Scientist: How does a nanobody grip a mostly helical surface where acidic and basic side chains alternate with small hydrophobic patches? That is the problem at this site on an HTH HARE-type domain-containing protein.

The target sequence is: MIEEKILTEHPLGKSGKNISRHKYETIRQAMTEALRNKELTHTELMNQLNESLKGKFPDNISWYAETVKLDLEARKIIQRTDSKPQKYRLK

The starting nanobody is: EVQLVESGGGLVQAGGSLRLSCAASGFDVELNTMYWYRQAPGKQRVVVASISTFDETTYSNSVKGRFTISRDNAKNTVYLQMNSLKPEDTAVYYCARLSYLPTGKEPHWGQGTQVTVSS

Co-folded model of the target and the binder:
Amino acid sequence: MIEEKILTEHPLGKSGKNISRHKYETIRQAMTEALRNKELTHTELMNQLNESLKGKFPDNISWYAETVKLDLEARKIIQRTDSKPQKYRLK
Amino acid sequence: EVQLVESGGGLVQAGGSLRLSCAASGFDVELNTMYWYRQAPGKQRVVVASISTFDETTYSNSVKGRFTISRDNAKNTVYLQMNSLKPEDTAVYYCARLSYLPTGKEPHWGQGTQVTVSS
Repeated sequence: MIEEKILTEHPLGKSGKNISRHKYETIRQAMTEALRNKELTHTELMNQLNESLKGKFPDNISWYAETVKLDLEARKIIQRTDSKPQKYRLK
Repeated sequence: EVQLVESGGGLVQAGGSLRLSCAASGFDVELNTMYWYRQAPGKQRVVVASISTFDETTYSNSVKGRFTISRDNAKNTVYLQMNSLKPEDTAVYYCARLSYLPTGKEPHWGQGTQVTVSS
């Protein structure tokens, strides 16, 4: 049975990655929940995703999280802040 | 805490219309796949409509062309516009947020709203 796929977007307009729709949605939901009413650095966001998905996600969490983060930036769902260190928040 | 509160159900004559509302709290409807399910008496709960995080909509064959799912992100509310209602549309209607698990999907339900269509 062929798994449904989604082509992620990239902030620089390049082609993204063609990944499982289910894995995309799993990471997207975890990421947007982590950022609900929060600003997090890249490291903080990766740590929260790793904790929430540890032992359950059947692939490399960091790779998928970075891929989806780029997609959400491209779609203007999340944005980078001007803080130092740089953080991410829901737009 | 995630909450979904359906409203707008009632008694309506066949051929009539109703608009169901689902007020959400604890999450953003804009950022989630949302569903309307229904459960007719003695039957299992089934999907009637969905709206994805990309505003792609799907409908069961029994409601296509008659029902429209939509959302108002400013009000954090999902709607089901039901036109040309038939007695077989009689059911409790549930709004649901789809929780993605690493190995599957799990809906999170509201309490439901009764729709009764008389002939």

Colleague: Burying a charge is costly unless it finds a partner, so polar and nonpolar groups both need suitable neighbours. Every structure and outcome we discuss is computed, and none is measured. Numbering is sequential along each chain, with no antibody scheme.

Scientist: What does Glu30 to Arg do in the binder's CDR1?

Colleague: The modelled interface improves. Glu30 only grazes the target's Arg28, whereas arginine donates a hydrogen bond to the backbone of the target's Lys91. Its reach and donor groups probably suit that spot. This mutant becomes the running best.

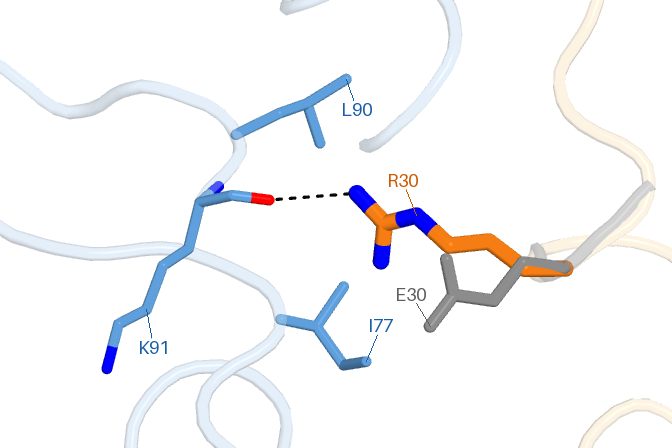
Glu30 to Arg, with the old side chain in gray, the new one in orange, and target residues Ile77, Leu90 and Lys91 in blue. In every panel, a dashed line is a polar contact in that particular model; some don't hold up in repeat predictions, and the text doesn't count them.

Scientist: And Tyr100 to Ala, in CDR3?

Colleague: Predicted binding diminishes sharply. Tyr100 lies against the target's His22, Glu25 and Thr26 and makes a backbone hydrogen bond to Gln29. With alanine, the binder cannot be placed reliably, presumably because a methyl group covers so little of that helix.

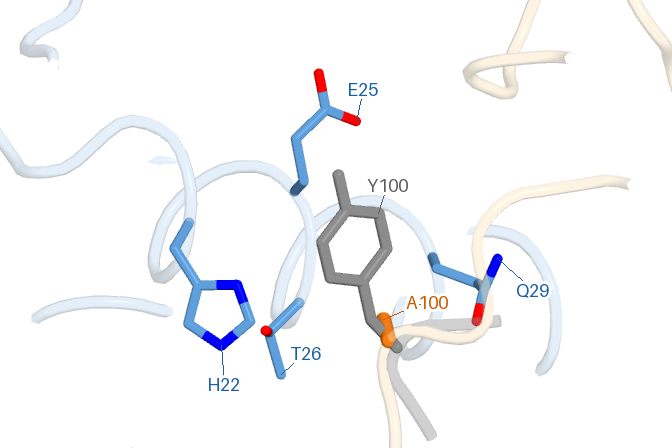
Tyr100 to Ala beside target His22, Glu25, Thr26 and Gln29.

Scientist: What about Tyr100 to Glu?

Colleague: It falls far below the running best, with no dependable binding geometry. Glutamate lacks the ring's broad face and would bring negative charge near the target's Glu25. Either could contribute.

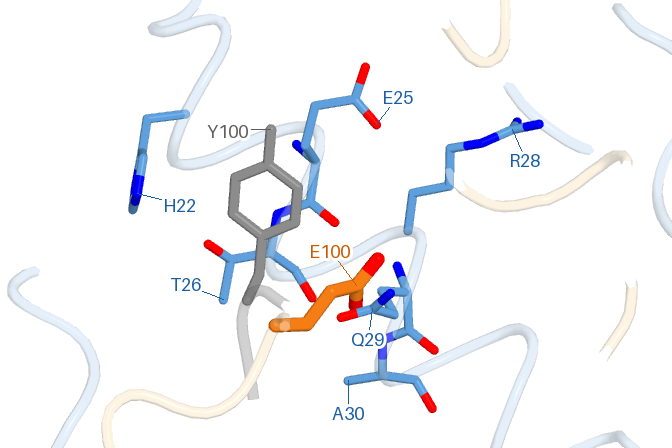
Tyr100 to Glu, laid onto the earlier design's pose, near target His22, Glu25, Thr26 and Gln29.

Scientist: How does Phe27 to Asn fare in CDR1?

Colleague: The modelled interface deteriorates severely. Phe27 only brushes the target's Glu33 and Arg36, yet the mutant has no trustworthy placement. Such light contacts don't explain the loss. The ring may support the shape of CDR1 in a way a small polar amide cannot.

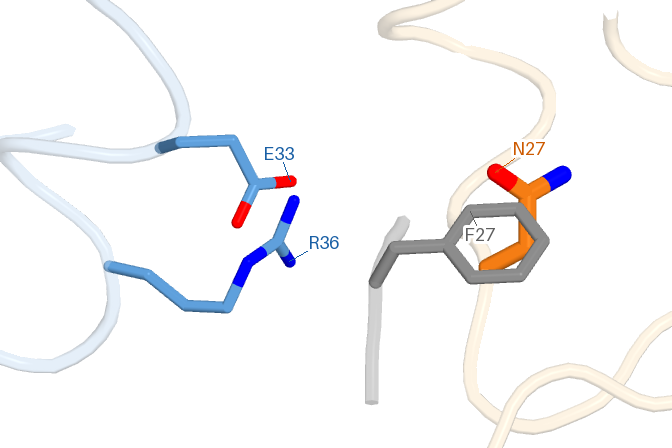
Phe27 to Asn with target Glu33 and Arg36.

Scientist: Back in CDR3, what happens with Tyr100 to Pro?

Colleague: A large loss of binding is predicted, and the arrangement of the complex becomes uncertain. Proline cannot span the target's His22, Glu25 and Thr26 as tyrosine does. It also restricts the backbone and lacks an amide hydrogen, though alanine suggests that losing the ring is enough.

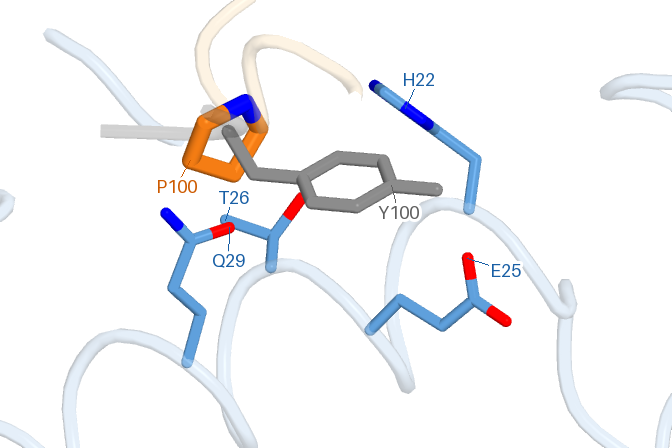
Tyr100 to Pro near target His22, Glu25, Thr26 and Gln29.

Scientist: And Tyr100 to Thr?

Colleague: This mutant is also far worse, and no convincing bound position emerges. Threonine has a hydroxyl, but on a short, branched side chain, so it probably cannot replace the ring's contact with the target helix.

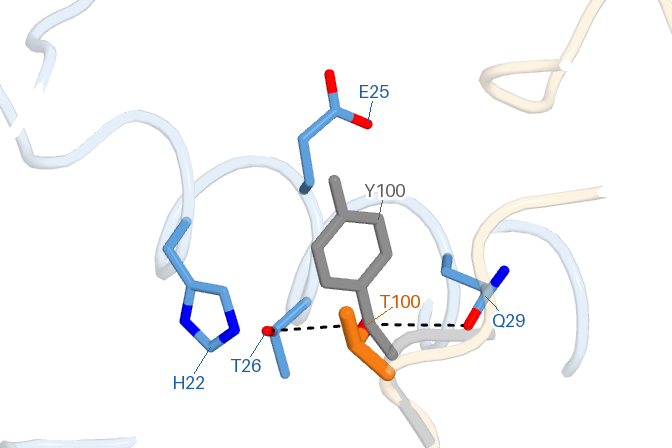
Tyr100 to Thr alongside target His22, Glu25, Thr26 and Gln29.

Scientist: What does Tyr100 to Arg give?

Colleague: The modelled interface deteriorates, though less drastically. Arginine keeps the packing against the target's His22, Glu25 and Thr26 and the backbone bond to Gln29. It even adds a hydrogen bond to His22 and a salt bridge with Glu25. I infer that a long side chain with a flat end partly imitates the ring, while the new polar bonds may not repay the cost of shedding water. Tyr100 stays.

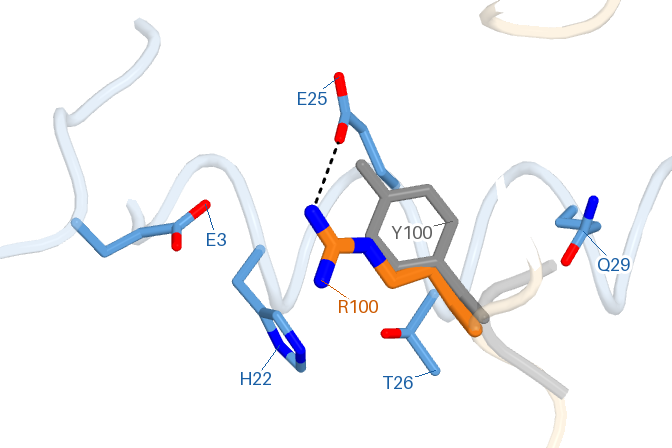
Tyr100 to Arg among target Glu3, His22, Glu25, Thr26 and Gln29.

Scientist: Next door, what about Ser99 to Lys?

Colleague: That is predicted to boost binding. Either residue only skims the target's Gln29, but further along CDR3, contacts seen in the starting design return. Leu101 and Gly104 make backbone hydrogen bonds to the target's His22, and Pro102 rests on its Phe57. The benefit may come from how the loop sits. Lys99 joins Arg30 in the running best.

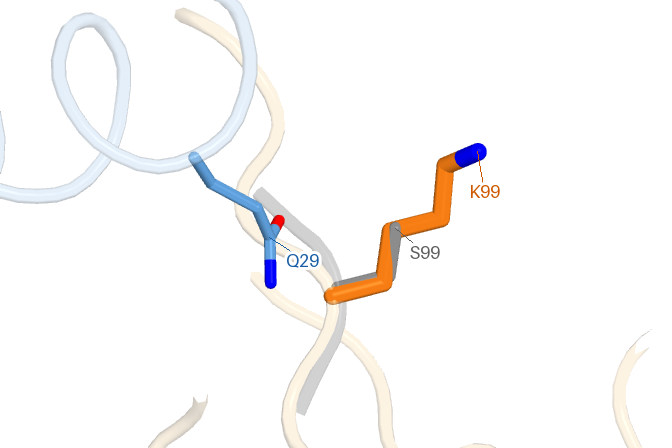
Ser99 to Lys beside target Gln29.

Scientist: In CDR2, how does Phe54 to Leu turn out?

Colleague: The modelled interface improves, although the contacts don't readily say why. Phe54 lies against the target's Ile6, Tyr24 and Arg75, while leucine has no consistent partner in this mutant. The binder's Thr53 also loses its packing against the target's Arg28, but Pro102 gains contact with the target's Leu53. Perhaps the smaller side chain lets the binder settle differently. Leu54 is carried forward.

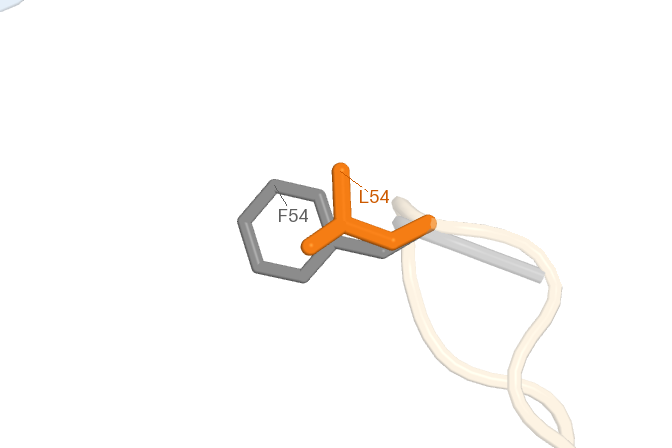
Phe54 to Leu, with the old binder laid onto the new pose and no target residue close enough to draw.

Scientist: And the same exchange in CDR1, Phe27 to Leu?

Colleague: Here predicted binding diminishes. Leucine keeps a faint contact with the target's Arg36 but not Glu33. In CDR3, Lys105 gains packing against the target's His22, while Pro102 leaves its Leu53. Since leucine costs less than asparagine, hydrophobic bulk seems useful here, with the ring fitting best. Phe27 remains.

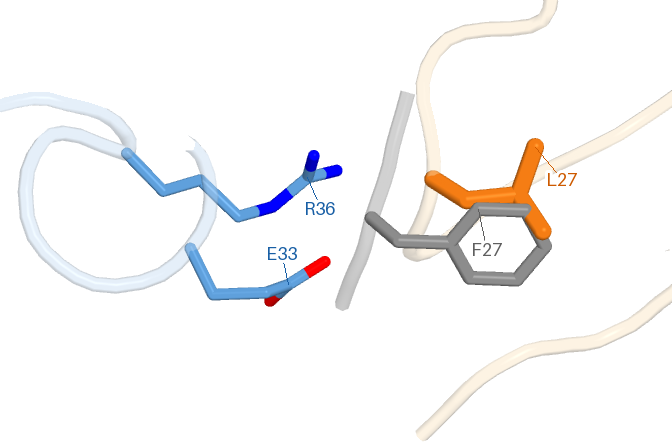
Phe27 to Leu near target Glu33 and Arg36.

Scientist: What comes of Pro107 to Leu, in CDR3?

Colleague: It improves the modelled interface and enters the running best. Neither residue holds a contact with the target. Elsewhere, the binder's Leu31 reaches the target's Ile77, and Thr53 packs against and hydrogen-bonds to the target's Glu25, although Pro102 loses the target's Leu53. Removing proline's constraint near the loop's base may allow this adjustment.

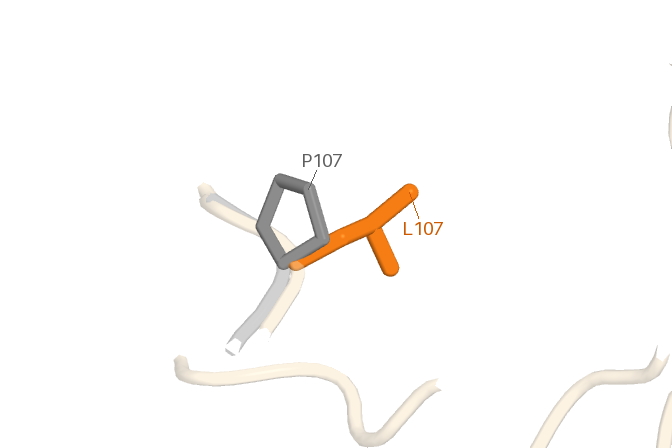
Pro107 to Leu, with no target residue near enough to show.

Scientist: How about Asp28 to Thr, in CDR1?

Colleague: Binding is expected to diminish. Asp28 forms a salt bridge with the target's Arg36, and neutral threonine makes no lasting contact in its place. The lost charge pair is the likely cause, and Asp28 is retained.

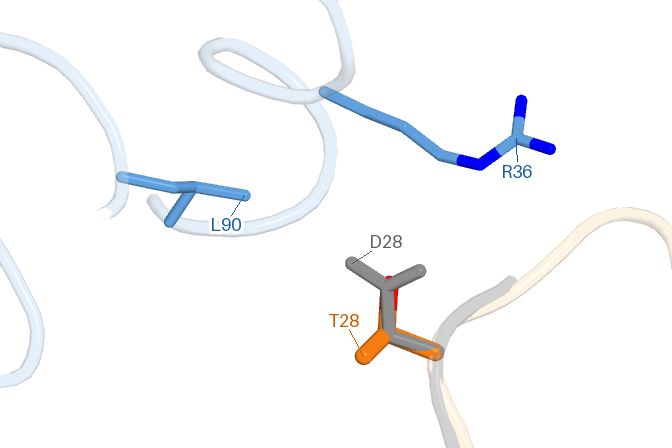
Asp28 to Thr with target Arg36 and Leu90.

Scientist: What does Thr58 to Lys do in CDR2?

Colleague: The prediction is essentially unchanged. Neither side chain engages the target steadily, so the added charge probably stays in water. The running best keeps Thr58.

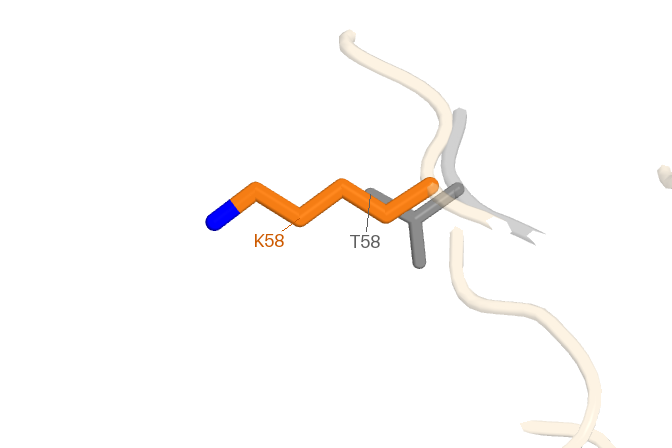
Thr58 to Lys, with no target residue within drawing range.

Scientist: And Leu31 to Arg, in CDR1?

Colleague: The modelled interface deteriorates greatly. Leu31 nestles among the target's Thr32, Ile77 and Leu90. Arginine still meets Thr32 and Leu90, and adds a backbone hydrogen bond to Arg28 and a bond to the backbone of Lys91. However, it loses Ile77, and the binder's Thr53 stops packing against the target's Glu25. Putting a charge on this largely nonpolar patch probably costs more than the bonds return.

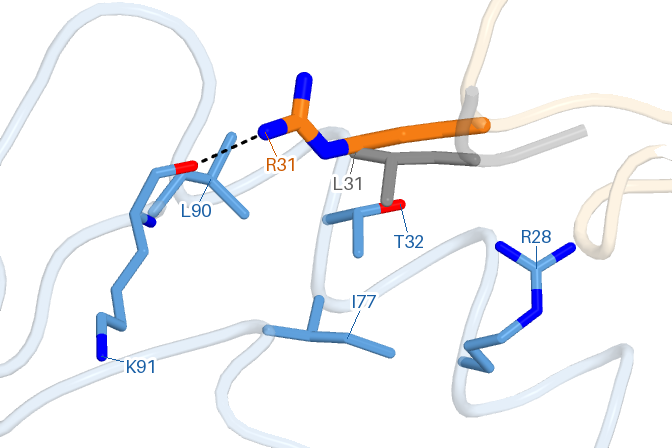
Leu31 to Arg among target Arg28, Thr32, Ile77, Leu90 and Lys91.

Scientist: What about Leu31 to Val?

Colleague: It diminishes predicted binding, though less than arginine does. Valine touches the target's Thr32 but misses Ile77 and Leu90. It appears to have suitable chemistry and too little reach, so Leu31 stays.

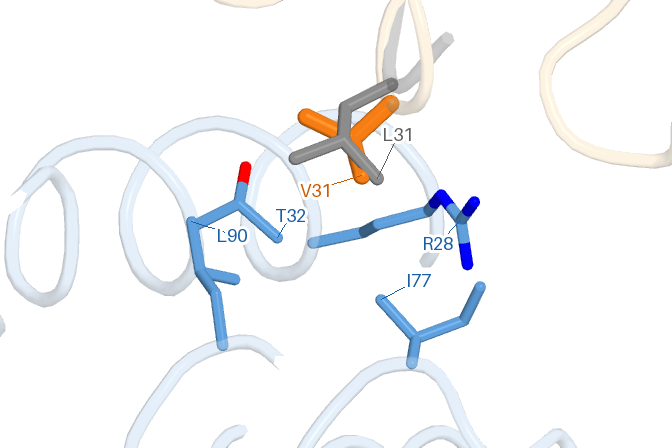
Leu31 to Val beside target Arg28, Thr32, Ile77 and Leu90.

Scientist: How does Thr57 to Ile fare in CDR2?

Colleague: This mutation is predicted to boost binding, and it joins the running best. Neither residue has a stable target contact, so the interface offers no explanation. Isoleucine keeps threonine's branching while being more hydrophobic, which might suit the binder's own packing.

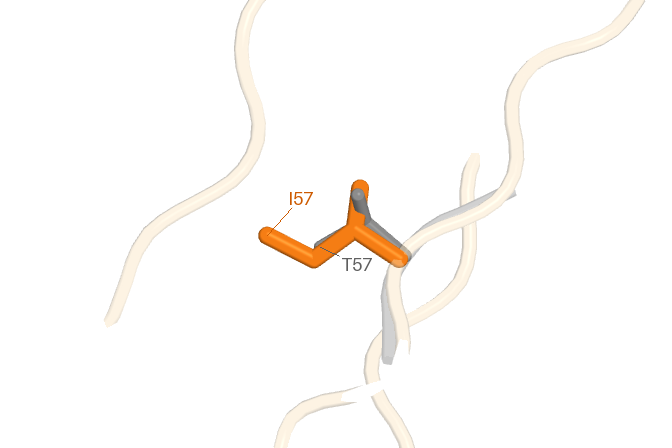
Thr57 to Ile, with no target residue close enough to appear.

Scientist: And Thr53 to Trp, in the same loop?

Colleague: It comes out about level with the running best. Thr53 now packs against the target's Glu25 and Arg28, with a hydrogen bond to the former and a backbone bond to the latter. Tryptophan keeps the Glu25 bond and Arg28 packing and reaches Tyr24. Meanwhile, the binder's Leu54 loses a contact it has by now made with the target's Arg75, and Glu56 loses its salt bridge with the target's Arg21. Gains and losses seem to cancel, and Thr53 is kept.

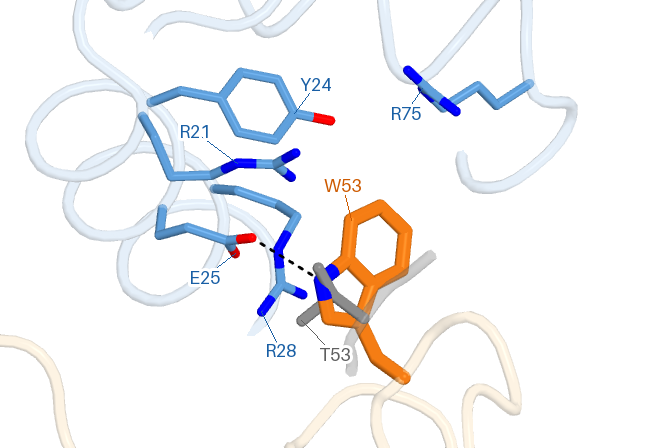
Thr53 to Trp among target Arg21, Tyr24, Glu25, Arg28 and Arg75.

Scientist: What happens with Gly104 to Asp, in CDR3?

Colleague: Predicted binding holds steady. Both residues make a backbone hydrogen bond to the target's His22, which may explain why adding a side chain matters so little. The mutation is not carried forward.

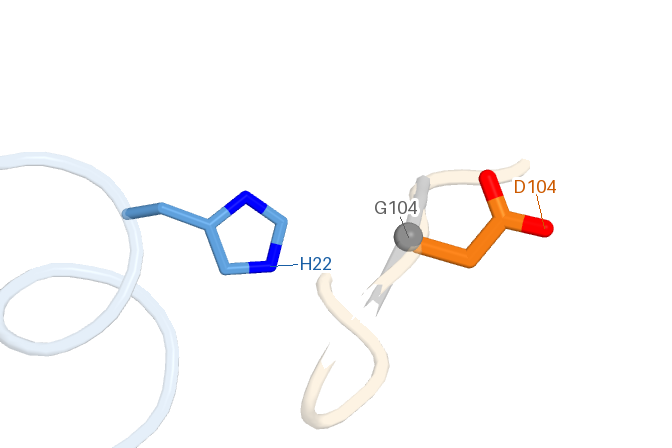
Gly104 to Asp next to target His22.

Scientist: And Arg97 to Ile, also in CDR3?

Colleague: The modelled interface deteriorates. Arg97 forms a salt bridge with the target's Glu33, which isoleucine cannot do. The binder's Lys99 takes over that pairing, but Asp28 loses its bridge to the target's Arg36. The substitute apparently compensates only in part, and Arg97 remains.

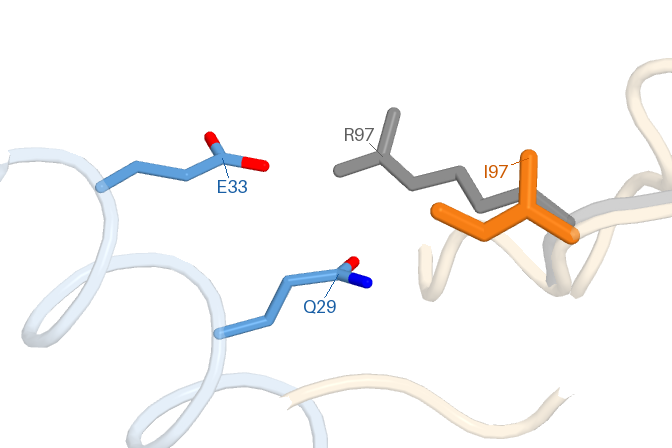
Arg97 to Ile near target Gln29 and Glu33.

Scientist: Which design is best overall?

Colleague: The one combining Glu30 to Arg, Phe54 to Leu, Thr57 to Ile, Ser99 to Lys and Pro107 to Leu. Its interface is confidently modelled, and it is predicted to be far better than the start.

Its sequence is: EVQLVESGGGLVQAGGSLRLSCAASGFDVRLNTMYWYRQAPGKQRVVVASISTLDEITYSNSVKGRFTISRDNAKNTVYLQMNSLKPEDTAVYYCARLKYLPTGKELHWGQGTQVTVSS

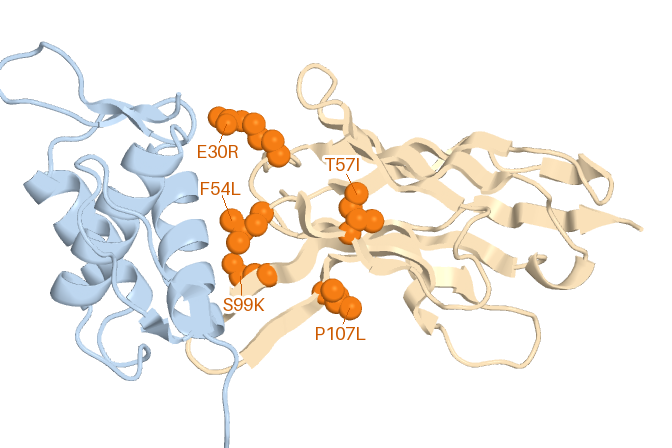
The whole final complex, with the target in pale blue, the binder in pale orange and the side chains that differ from the start as orange spheres.

Scientist: So what does this target want from a binder?

Colleague: The predictions favor two packing anchors: a broad aromatic side chain, Tyr100, across the target's His22, Glu25 and Thr26, and a sufficiently long nonpolar one, Leu31, against its Thr32, Ile77 and Leu90. Around them, they favor matched polar partners, with Asp28 facing the target's Arg36, Arg97 facing its Glu33, and Arg30 reaching its Lys91 backbone. CDR3 backbone bonds to the target's His22, Thr26 and Gln29 round out the modelled grip.

Positions with little direct contact count too. The predictions prefer the binder's Phe27, Leu54, Ile57, Lys99 and Leu107, possibly for their effects on loop shape. They argue against replacing the rings at binder positions 27 and 100, shortening or charging Leu31, and removing the charges of Asp28 or Arg97. Extra hydrogen bonds do not make up for replacing either anchor.